Biochemist: The target is the putative transcriptional regulatory protein MJ0173 from Methanocaldococcus jannaschii: MVEDSFLTDTQIKVLKLRKKGLTQEEIAKMLGTSRANISMIEKRAKENIKKAYNTIKIYNRIMAPLSIEIEEGTDVLEIPDIVFKKADEEGIKVKYNTLELIELIKENASEFIEKRTVKKKFKIYILENGDLDVGGS

The starting design is a 70-residue minibinder: QERARVRVVDANDGREYNALPLRDDATGERFYIFIRDGRDYAITEDGRVSPLSFDEWLERLDNAEFVRAQ

How does it sit on the target?

Structural biologist: The model cannot place it reliably. All structures and binding outcomes here are computed, not measured.

Biochemist: The first step swaps two binder leucines, L20E in strand 2 and L58D in the helix. Neither has known contacts. What happens?

Structural biologist: The pair is expected to hurt, so the start remains the running best. There is still no reliable pose to explain why.

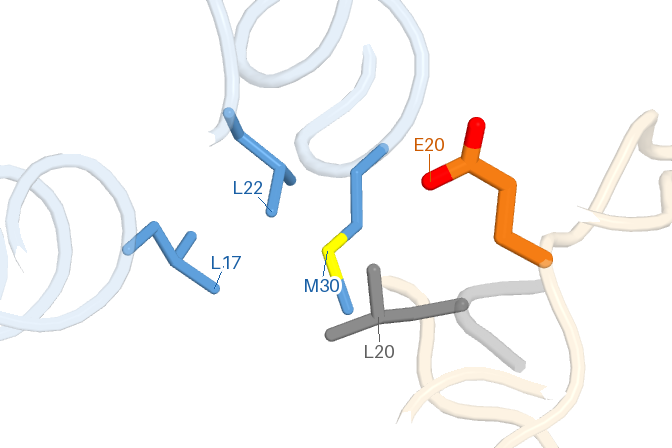
L20E near target L17, L22 and M30, with the old side chain gray, the new one orange and target residues blue. Dashes in these pictures mark polar contacts in a single prediction; the text follows the consensus of the predictions, so the two can differ.

Biochemist: What about R5V in a loop and I33L in strand 3, again without known contacts?

Structural biologist: The design is far more likely to bind, by the model, and becomes the running best. V5 rests against target K29 and M30, while L33 grazes M30. Removing arginine may relieve repulsion from that lysine, though neither swap is tested alone.

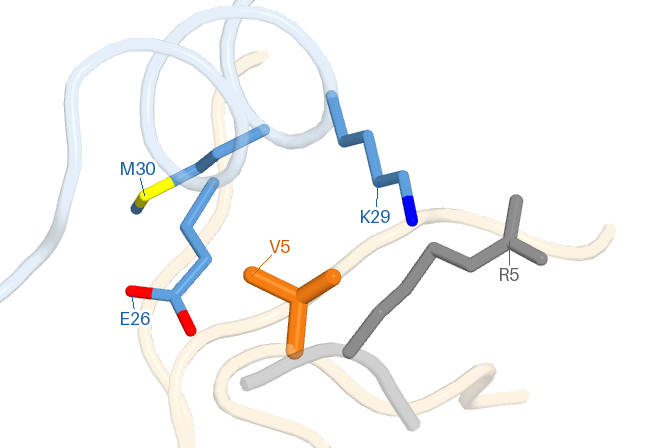
R5V beside target E26, K29 and M30.

Biochemist: Next come E2P and F34A. Loop residue E2 has no lasting partner, and F34 in strand 3 only brushes target M30.

Structural biologist: The modelled interface improves, and both carry forward. P2 just reaches target E26, and A34 still brushes M30. Such faint contacts don't explain the gain.

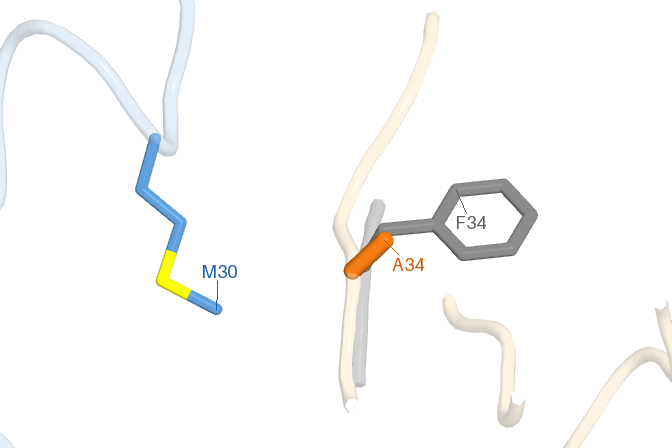
F34A beside target M30.

Biochemist: And V5A with F54D? V5 lies against target E26, K29 and M30, and the helix's F54 against target D9, I12 and K13.

Structural biologist: That is computed to be strongly unfavorable, and is dropped. A5 merely grazes target M30. D54 forms a salt bridge with target K13 but sits near the like-charged D9, and binder W57 loses target L17. Thinner packing at two patches may outweigh new contacts near the binder's N-terminus.

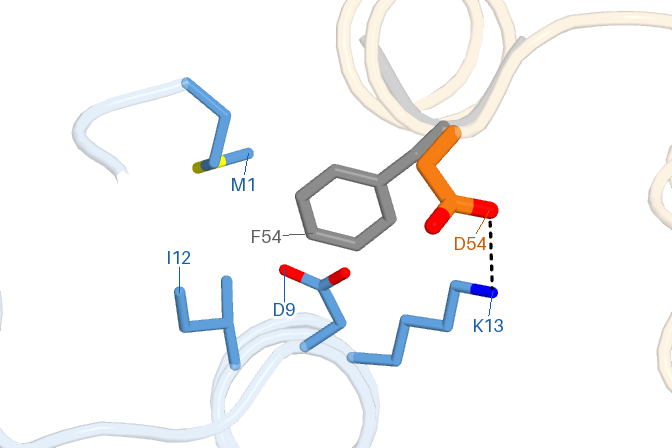
F54D among target M1, D9, I12 and K13.

Biochemist: How about R3P and D55A? Loop residue R3 has no steady contact, and helical D55 skims target M1 and V2.

Structural biologist: The prediction hardly moves, so the running best stands. P3 finds no partner and A55 skims the same residues, suggesting both are peripheral here.

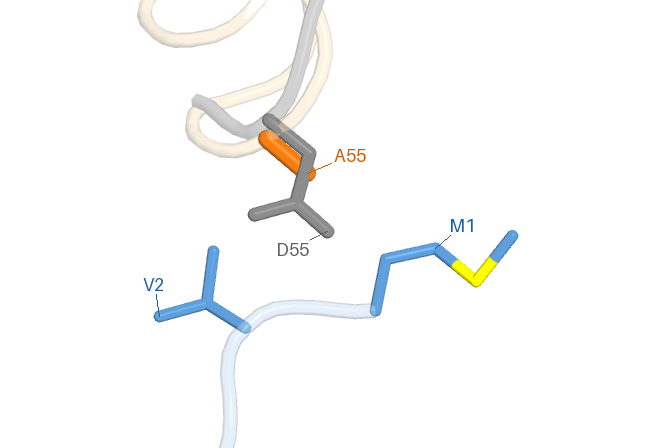
D55A near target M1 and V2.

Biochemist: Now V5A, at the target's E26, K29 and M30 patch, comes with S50V in strand 5, where serine has no regular partner.

Structural biologist: The modelled interface deteriorates, and neither is kept. A5 retains target K29 and M30, adding a backbone hydrogen bond to K29, while V50 stays unengaged. Binder L58 loses target I12, but several contacts shift, leaving the cause unclear.

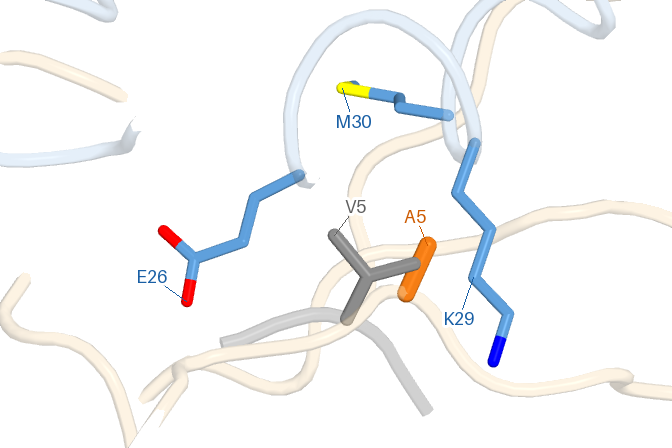
V5A beside target E26, K29 and M30.

Biochemist: Suppose that same V5A comes with F66V in strand 6, where phenylalanine leans on target L22?

Structural biologist: Predicted binding is about level, and nothing carries forward. V66 still meets target L22, while A5 only skims its patch. Binder A4 gains a backbone hydrogen bond to target E26, which may compensate.

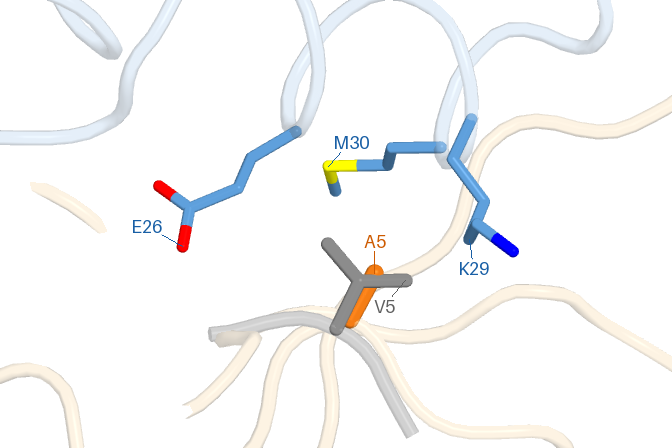
V5A with target E26, K29 and M30.

Biochemist: What of F54V and D62Q, both in the helix? F54 covers target D9, I12 and K13, and D62 forms a salt bridge with target K16.

Structural biologist: They are expected to hurt badly and are discarded. The model can no longer place the binder. Shrinking a hydrophobic side chain while removing a charge pair may loosen the helix's hold, but I can't separate the two.

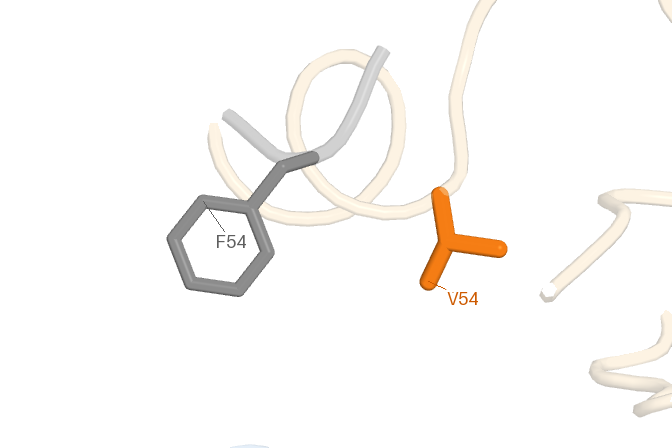
F54V, with the old binder laid onto the new pose and no target residue close enough to draw.

Biochemist: Then D55A with F66V? D55 skims target M1 and V2, and F66 rests on target L22.

Structural biologist: This is computed to be slightly favorable and becomes the running best. A55 grazes target V2, and V66 grazes target K20 and L22. The benefit may be indirect: binder A4 now settles against target L22 and makes a backbone hydrogen bond to E26.

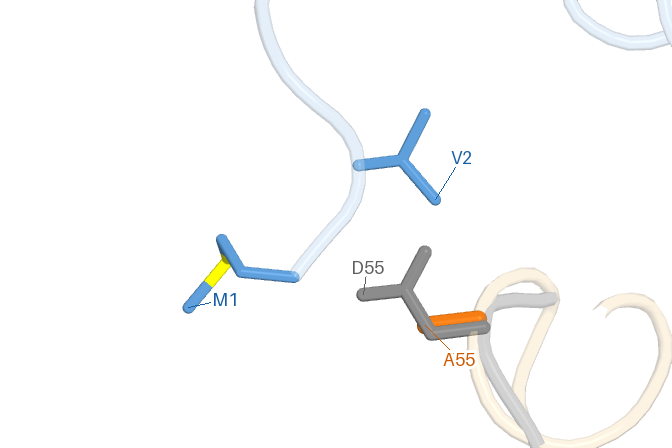
D55A alongside target M1 and V2.

Biochemist: The next step has R3N and L58D. R3 now sits near the like-charged target K29, and L58 contacts target I12 and K16.

Structural biologist: The model sees little difference, so neither stays. N3 lies against target E26. D58 gives up target I12 but forms a salt bridge with K16, and binder E65 forms another with target K20. Charge pairing may offset the lost hydrophobic contact in this pose.

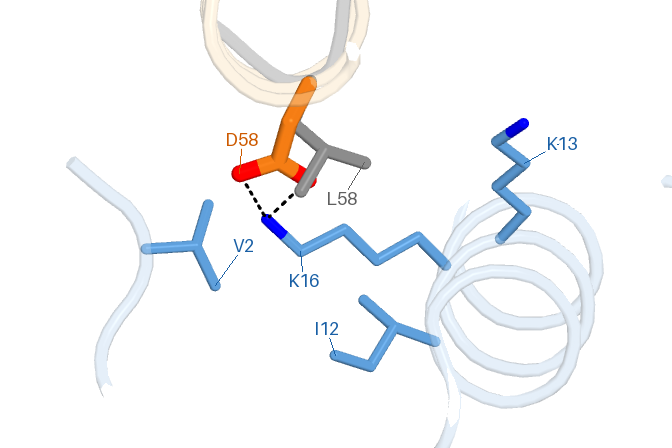
L58D among target V2, I12, K13 and K16.

Biochemist: And R3K with F54D? R3 is near target K29, while F54 now covers target V2, D9, I12 and K13.

Structural biologist: The design is about as likely to bind, by the model, and the running best holds. K3 brushes target E26. D54 again pairs with target K13 beside D9. Binder L58 picks up target M1 and K13, perhaps cushioning the loss of the ring.

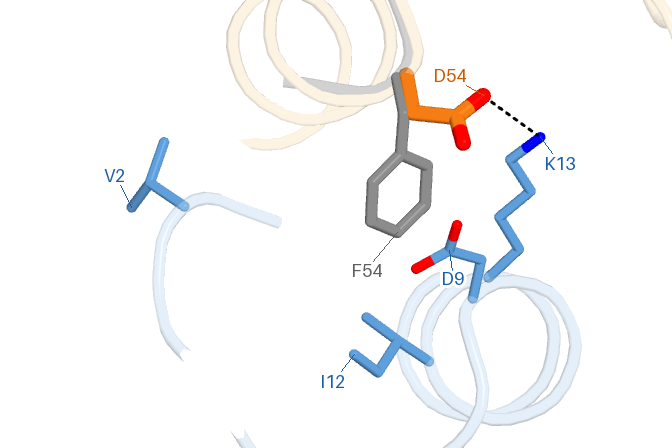
F54D with target V2, D9, I12 and K13.

Biochemist: What if F54D, at that same patch, comes with A4F? Loop residue A4 touches target L22 and hydrogen-bonds to E26.

Structural biologist: That combination is expected to hurt and is set aside. F4 keeps alanine's contacts, and D54 has the same charged neighbors. Binder R68, however, loses its hydrogen bond to target G21 and its salt bridge to E26. The cost of replacing F54 seems to depend on what else shifts.

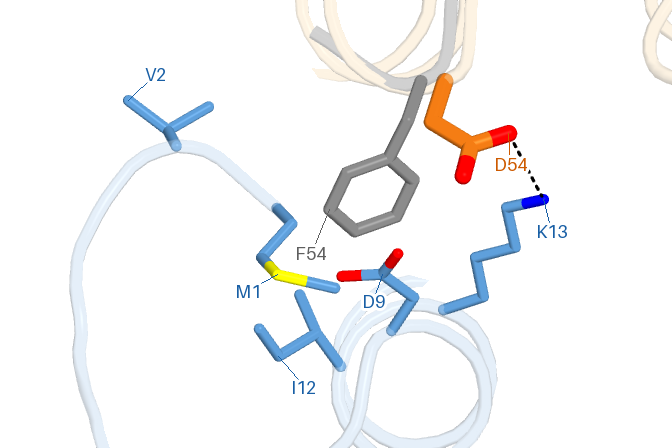
F54D amid target M1, V2, D9, I12 and K13.

Biochemist: How do V5Q and N18V fare? V5 contacts target E26, K29 and M30. N18, in strand 2, lies against target K29 and hydrogen-bonds to its backbone.

Structural biologist: They are computed to be roughly neutral and aren't retained. Q5 hydrogen-bonds to the backbone of target E26, V18 meets target M30, and binder R3 pairs with target E25. The two positions appear to trade polar and hydrophobic roles.

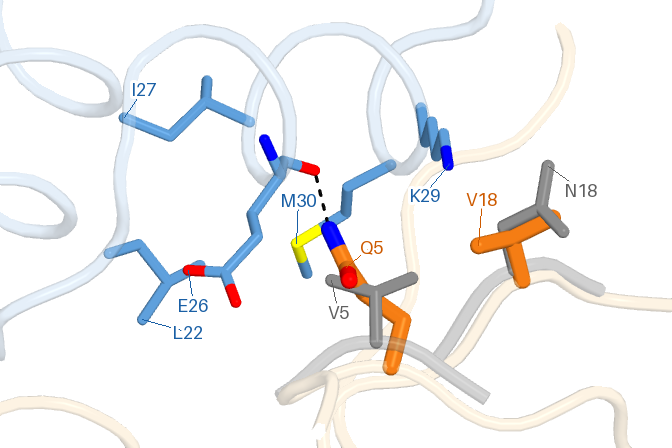
V5Q and N18V near target L22, E26, I27, K29 and M30.

Biochemist: And F54M with A55V? F54 covers target V2, D9, I12 and K13, while A55 just reaches target V2.

Structural biologist: Expected binding is essentially unchanged, so the running best stays. M54 keeps target D9, I12 and K13, and V55 meets target M1. Methionine's long, nonpolar side chain plausibly stands in for the ring.

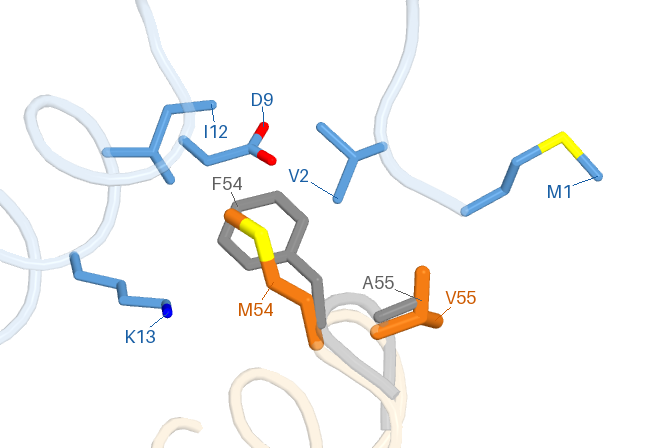
F54M and A55V beside target M1, V2, D9, I12 and K13.

Biochemist: Which design comes out on top?

Structural biologist: The one carrying E2P, R5V, I33L, F34A, D55A and F66V. By the model, it is far more likely to bind than the start, though confidence in its interface is only moderate.

Its sequence is: QPRAVVRVVDANDGREYNALPLRDDATGERFYLAIRDGRDYAITEDGRVSPLSFAEWLERLDNAEVVRAQ

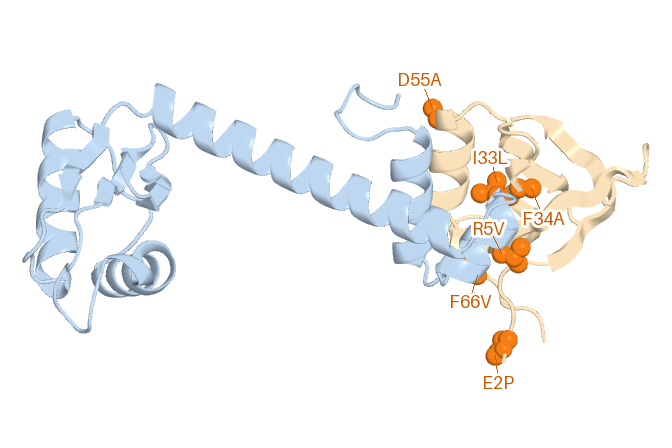
The final complex, with the target pale blue, the binder pale orange and side chains that differ from the start as orange spheres.

Biochemist: So what does this target want from a binder?

Structural biologist: The predictions favor hydrophobic packing edged with complementary charges. Binder F54, W57, L58 and L61 cover target I12, L17 and nearby lysines, whose long side chains also offer nonpolar surface. Binder L20 meets target L22 and M30, and binder I35 meets target L31. Around them, binder D40, D62 and R68 pair with target K13, K16 and E26, respectively.

At binder position 5, they favor an uncharged residue such as valine, with alanine or glutamine tolerated in some combinations. Arginine there, beside target K29, looks best avoided. Position 54 suits a large nonpolar residue, phenylalanine or methionine, while aspartate is risky, though not always costly. The predictions also argue against making positions 20 and 58 acidic together, or shrinking F54 while removing the acid at 62.